# A nanobody against the ester cyclase of Tabrizicola sp. TH137

An arginine in a helix at the very start of the target chain lent a positive charge to a site that also held hydrophobic strand residues and a glutamate-bearing loop. The target was an ester cyclase from Tabrizicola sp. TH137, and the binder was a nanobody, numbered sequentially along its chain. All complexes were computer models, and every binding outcome was a prediction drawn from them.

Target sequence: MRIFYETFNQNDPNLLDQIIAEDWVHIPAGQGEEPGREGFKKMIPGFAATFADGNLVIEDIVQEGNKVAVRSTYTAKQIGPFAGFPAKGREFTIMTIDIHEFNEEGMVQTTWHLEDWLGGLFQMGAFEQ

Starting nanobody: QVQLQESGGGSVQPGGSLTLSCAASGYTFSRYAMGWFRQAPGKENEGVAAITSSDGTTTYADSVKGRFTISRDNAKDTVYLRMNSLKPEDTAIYYCASDRVALLSPRNYDYWGQGTQVTVSS

Backbone model:
Amino acid sequence: MRIFYETFNQNDPNLLDQIIAEDWVHIPAGQGEEPGREGFKKMIPGFAATFADGNLVIEDIVQEGNKVAVRSTYTAKQIGPFAGFPAKGREFTIMTIDIHEFNEEGMVQTTWHLEDWLGGLFQMGAFEQ
Amino acid sequence: QVQLQESGGGSVQPGGSLTLSCAASGYTFSRYAMGWFRQAPGKENEGVAAITSSDGTTTYADSVKGRFTISRDNAKDTVYLRMNSLKPEDTAIYYCASDRVALLSPRNYDYWGQGTQVTVSS
Repeated sequence: MRIFYETFNQNDPNLLDQIIAEDWVHIPAGQGEEPGREGFKKMIPGFAATFADGNLVIEDIVQEGNKVAVRSTYTAKQIGPFAGFPAKGREFTIMTIDIHEFNEEGMVQTTWHLEDWLGGLFQMGAFEQ
Repeated sequence: QVQLQESGGGSVQPGGSLTLSCAASGYTFSRYAMGWFRQAPGKENEGVAAITSSDGTTTYADSVKGRFTISRDNAKDTVYLRMNSLKPEDTAIYYCASDRVALLSPRNYDYWGQGTQVTVSS
């Protein structure tokens, strides 16, 4: 499970080859995200260009069967445009939650996810006049 | 450095019992799931039993249900596999492994022990 989160900390999309299935389903898909593992890997460079010094830390894991819920803390600095808002160079800290479902080969087949981007946008100064 | 060390392997007659131990060091044991795996000669590595870190929920391969029991002692940083009613087909090298997630798939485990031999023969 650690490798999924290290992908973002190392900005290395190829780490996903070790943990998510080729036909992995991302729910919801990001804006412009193509299906599957390769589609998600293409999003990683853009994320790295938007947020500097990203640190995604697993806080808690709850498992039932082949489903794993992960609560994480993401800290970064906005250095590129995000959600239509220009960068003000501010640091932010948000909670993220993922629910991963593993297949019988031990790869992640589906991930449901949510990040507190509204809280993040407030911290980034997006709504300041 | 994470280290896992198995012990308690040996030879036993069919119908006998053994308890394997795995001592862990170099990390926060209580935050990690543990699993037991085995590999018989000429066979692929297969999951035997796993136990979660969160609430100690256990999972077993169908071939060992009712005969094997996995347990953990977080005060001693140790996981156990109690094996009862042993059969010749249980003969294998047994490995303990550790990861954040308790699955019976060996691909998911970050840390592995060196193995201990269990032989069941008449």

The starting design bound through its CDR3 loop, which reached the target's Arg2, the strand residues Ile61, Gln63, Val68 and Phe102, and the stretch from Glu105 to Met107.

## The strands and the neighboring loop

The first step, R100Y in CDR3, was predicted to be strongly beneficial. The binder's Arg100 had rested against the target's Ile61, whereas tyrosine covered Ile58 as well. Elsewhere, the binder's Arg31 gained a hydrogen bond to the backbone of target Ile58, Thr52 met target Gln63, and Val101 reached target Phe102, while Arg107 left target Gly106. An aromatic ring plausibly suited the isoleucines, though the gain may have come from the wider resettling. The edit was carried forward.

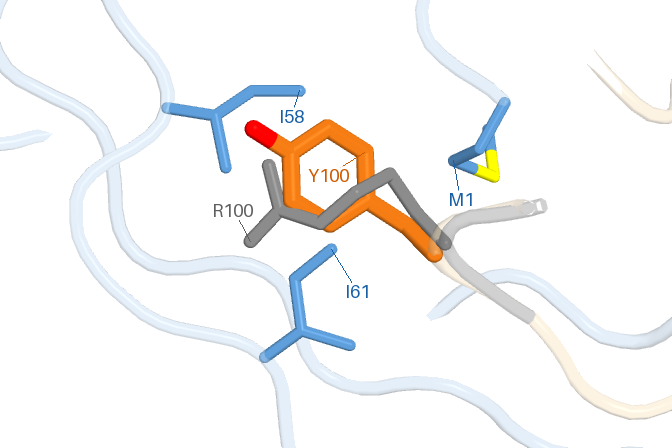
R100Y beside the target's Met1, Ile58 and Ile61, with the old side chain gray, the new one orange and target residues blue. Dashes in these pictures mark polar contacts in a single prediction; only those that persist from model to model count as bonds in the text.

N108L, further along CDR3, was expected to reduce affinity. In the best design so far, Asn108 hydrogen-bonded to the backbone of target Gln18 and touched Ile19; leucine lay against target Phe102 and Gly106 instead. The binder's Tyr111 gained a hydrogen bond to target Arg2, but Thr52 and Asp110 lost packing against the target. Leucine may have fitted its new place poorly, and Asn108 stayed.

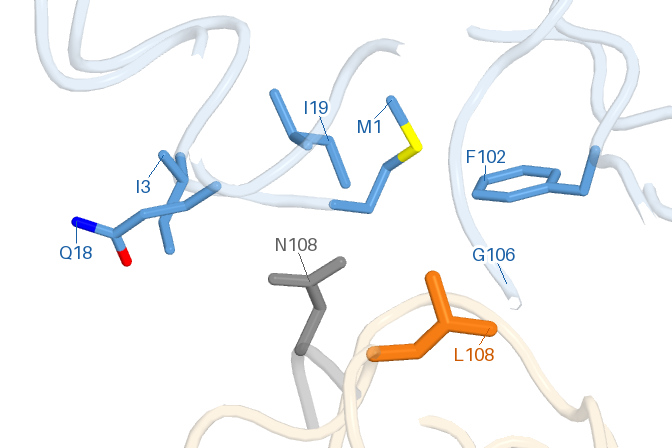
N108L among the target's Met1, Ile3, Gln18, Ile19, Phe102 and Gly106.

In CDR2, T52I was predicted to be deleterious. Both threonine and isoleucine leaned on the target's Gln63, so the contacts did not explain the loss. Threonine was kept.

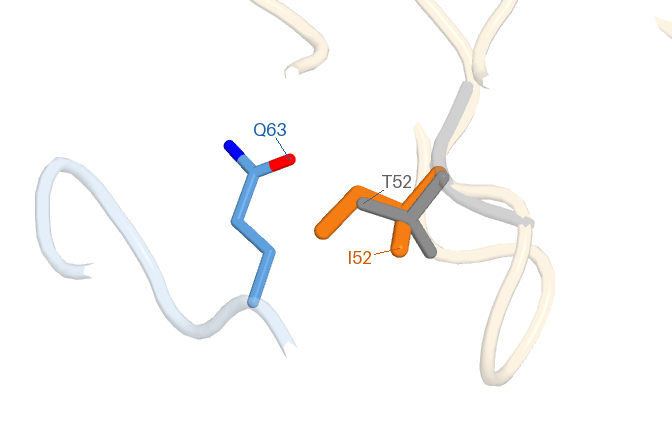
T52I next to the target's Gln63.

## Around the target's first helix

With D110H in CDR3, the nanobody was expected to be a weaker binder. Asp110 had both lain against the target's Arg2 and formed a salt bridge with it; histidine kept only the packing. New contacts from binder Tyr111 to Arg2 and from binder Arg107 to target Gly106 apparently did not make up for the lost polar bond, and the edit was dropped.

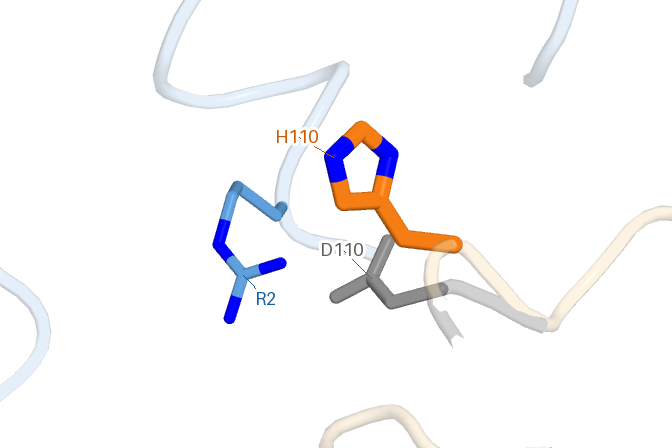
D110H facing the target's Arg2.

The CDR3 edit V101A was predicted to be damaging. Valine had nestled among the target's Met1, Val68 and Phe102, but alanine reached only Phe102. Binder Tyr111 again bonded to target Arg2, while Asp110 packed less against it. Trimming the side chain probably left a hydrophobic hollow underfilled, so valine stayed.

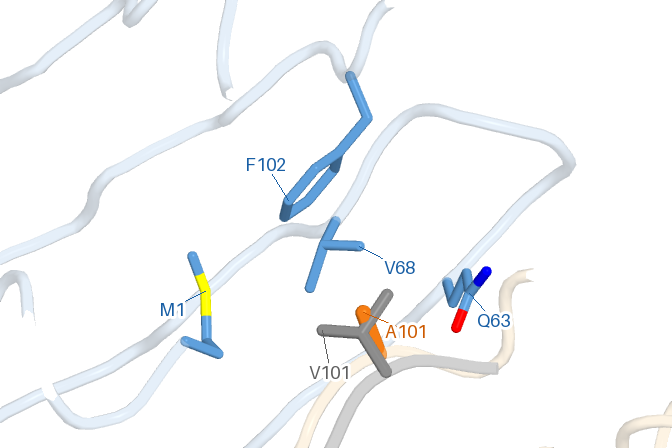
V101A with the target's Met1, Gln63, Val68 and Phe102.

N108V was predicted to be neutral. Like leucine, valine traded the target's Gln18 and Ile19 for Phe102 and Gly106, with the same shifts elsewhere. Asparagine's hydrogen bond therefore looked dispensable, and leucine's penalty may have reflected its greater length. The best design so far was unchanged.

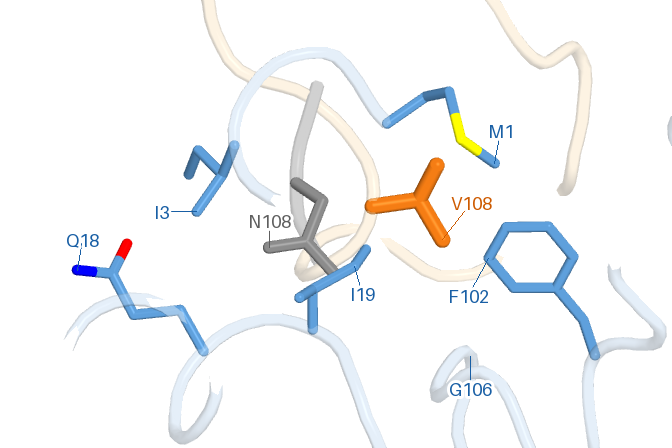
N108V among the target's Met1, Ile3, Gln18, Ile19, Phe102 and Gly106.

D110S was predicted to be tolerated, with no clear gain or loss. Serine replaced the salt bridge with a hydrogen bond to the target's Arg2. The binder's Asp99 also bonded to the Arg2 backbone, and Arg107 regained target Gly106. A short polar side chain, perhaps helped by Asp99, seemed able to stand in for the charge pair. Asp110 was retained.

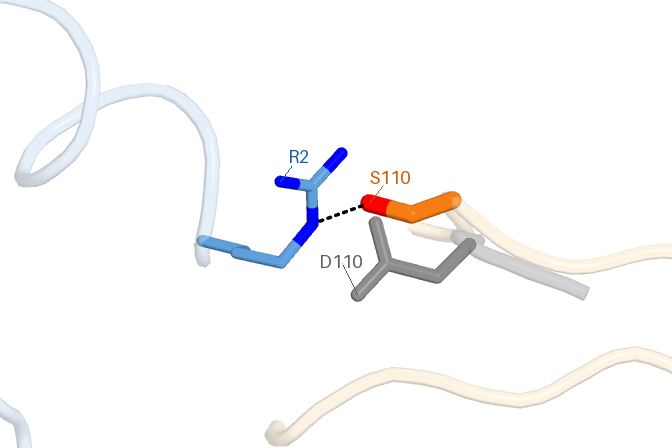
D110S facing the target's Arg2.

The next step combined T57S in CDR2 with D99G in CDR3 and was expected to enhance affinity. Neither threonine nor serine at position 57 held a lasting contact with the target. Asp99 had only grazed target Met1, and glycine made no stable contact, while binder Arg107 settled against target Gly106. Glycine may have let CDR3 relax, but the contacts explained little and neither edit could be credited alone. Both were carried forward.

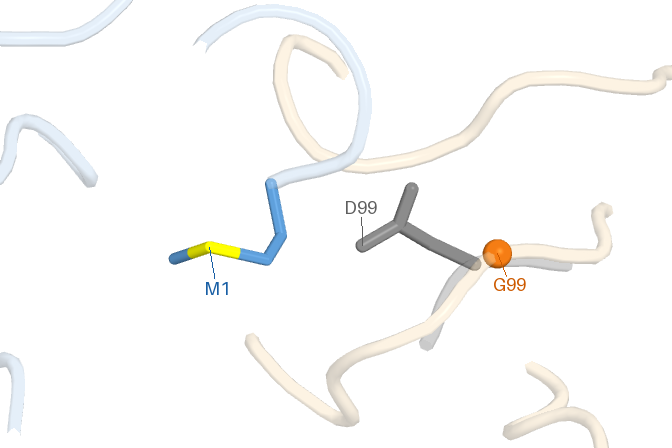
D99G near the target's Met1.

On this new background, D110Q was expected to reduce affinity sharply. The salt bridge disappeared, glutamine merely brushed the target's Arg2, and binder Tyr100 slipped off target Ile58. Although polar, glutamine was perhaps too long to bond to the arginine as aspartate and serine had. It was discarded.

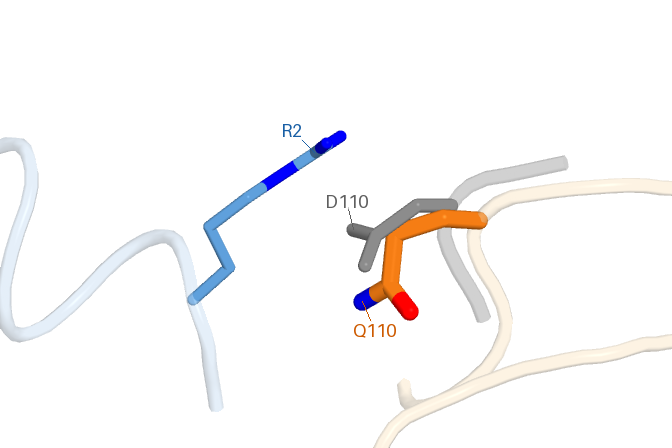
D110Q facing the target's Arg2.

D110F was predicted to be severely damaging. The complex could no longer be modeled reliably, so the new contacts were unknown. A bulky ring with no means of replacing aspartate's polar bond to target Arg2 was a plausible cause, and Asp110 stayed.

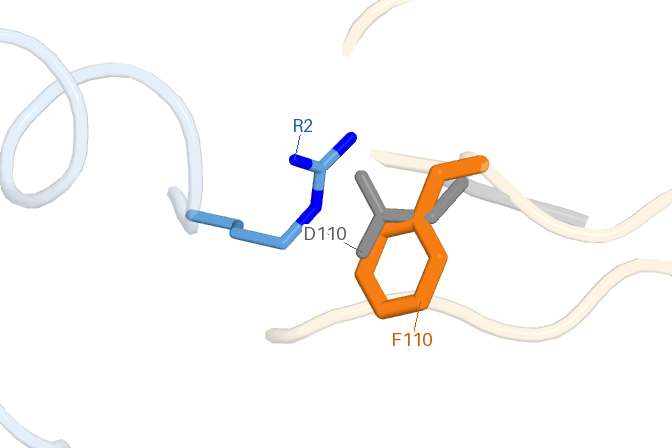
D110F, overlaid on the earlier design's pose, beside the target's Arg2.

## CDR3 across the strands and the glutamate loop

The reversion Y100R was predicted to be neutral. Tyrosine by then touched the target's Met1, Arg2, Ile58 and Ile61, while arginine touched only Ile61. The contacts did not explain why that retreat cost so little. Tyrosine's earlier advantage seemed to depend on context, since T57S and D99G were now present. Tyr100 was kept.

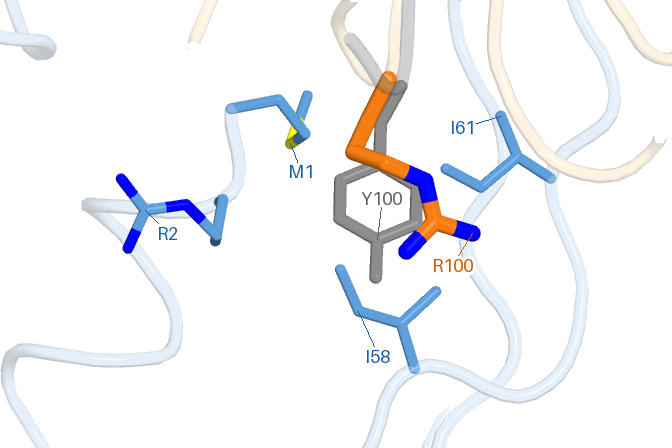
Y100R with the target's Met1, Arg2, Ile58 and Ile61.

Together, the CDR3 edits S105T and D110G were expected to give a much weaker binder. Ser105 had hydrogen-bonded to the backbone of target Glu105, and Asp110 had paired with target Arg2. The variant yielded no trustworthy binding arrangement, and this step alone could not assign the loss to either edit. The pair was not adopted.

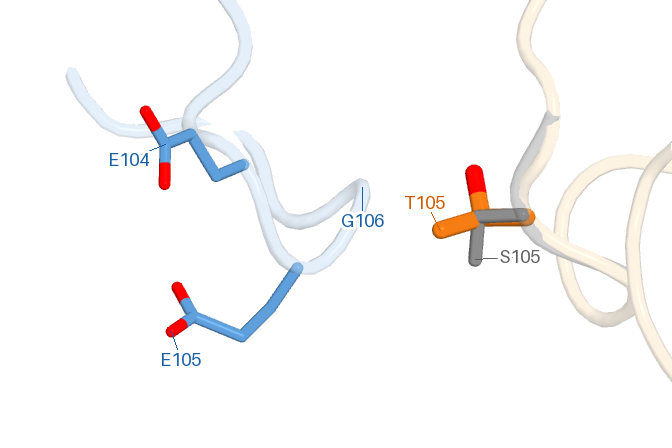
S105T, overlaid on the earlier design's pose, near the target's Glu104, Glu105 and Gly106.

S105T alone was predicted to be advantageous. Serine's backbone hydrogen bond gave way to close contact between threonine and the target's Glu105 and Gly106, so the added methyl group probably improved the fit against this loop. That pointed to D110G, which removed the side chain facing Arg2, as the likely liability in the previous step. Thr105 joined the best design so far.

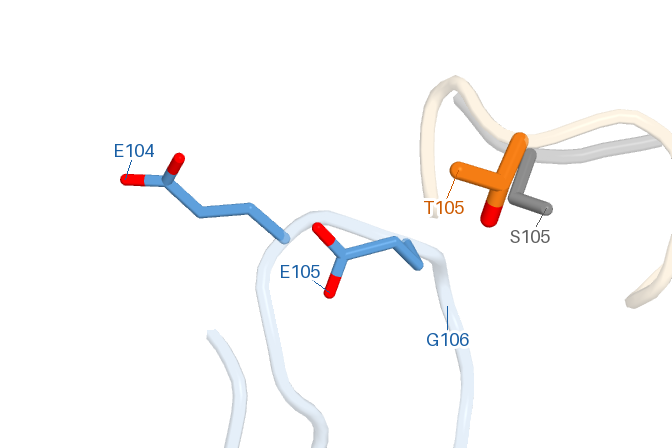
S105T near the target's Glu104, Glu105 and Gly106.

For L103R in CDR3, the predicted effect was strongly deleterious. The binder's Leu103 had sat against the target's Phe102, and with arginine the docking became uncertain. Despite the target glutamates nearby, a long charged side chain probably suited this aromatic surface poorly. Leucine stayed.

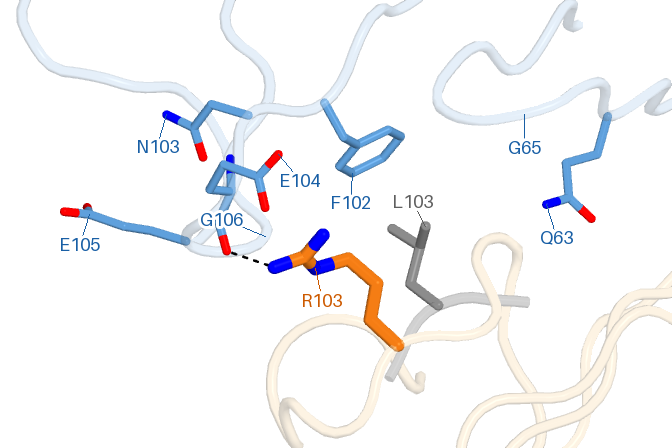
L103R amid the target's Gln63, Gly65, Phe102, Asn103, Glu104, Glu105 and Gly106.

Its neighbor's edit, A102L, was expected to lower affinity greatly. The binder's Ala102 had hydrogen-bonded through its backbone to target Gln63, and the leucine variant could not be placed with confidence. Such a close backbone approach likely left little room for a larger side chain, and alanine was kept.

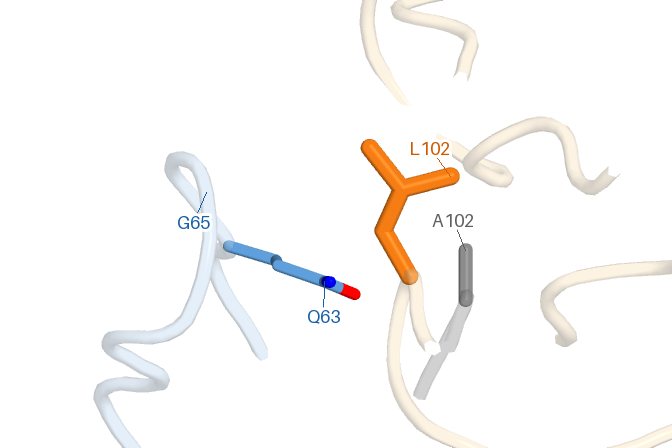
A102L, overlaid on the earlier design's pose, beside the target's Gln63 and Gly65.

## The whole interface

The best design overall carried T57S, D99G, R100Y and S105T. Its interface was modeled with confidence, and it was expected to be a much stronger binder than the starting nanobody.

Final nanobody: QVQLQESGGGSVQPGGSLTLSCAASGYTFSRYAMGWFRQAPGKENEGVAAITSSDGSTTYADSVKGRFTISRDNAKDTVYLRMNSLKPEDTAIYYCASGYVALLTPRNYDYWGQGTQVTVSS

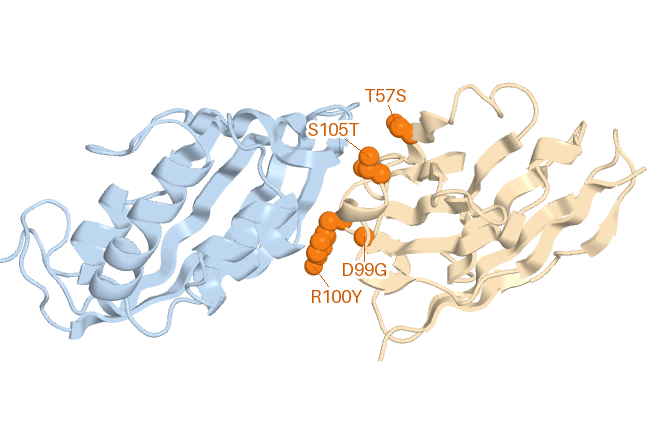
The final complex, with the target pale blue, the binder pale orange and the side chains that differ from the start as orange spheres.

The predictions favored a CDR3 with a hydrophobic center: Val101 among the target's Met1, Val68 and Phe102, Leu103 against Phe102, and a small Ala102 whose backbone could reach target Gln63. Tyrosine at binder position 100 covered the target's isoleucines, although arginine did about as well once Ser57 and Gly99 were present. Threonine was preferred to serine at position 105, against the target's Glu105 and Gly106, and to isoleucine at position 52. The binder's Arg31 and Arg107 supplied hydrogen bonds to the target backbone but were never varied.

Opposite the target's Arg2, the models favored a short polar side chain at position 110: aspartate, with serine tolerated while Asp99 was present. They disfavored histidine, glutamine, phenylalanine and probably glycine there. They also argued against shrinking Val101, enlarging Ala102, putting arginine in place of Leu103, or using leucine at position 108, where asparagine and valine both served.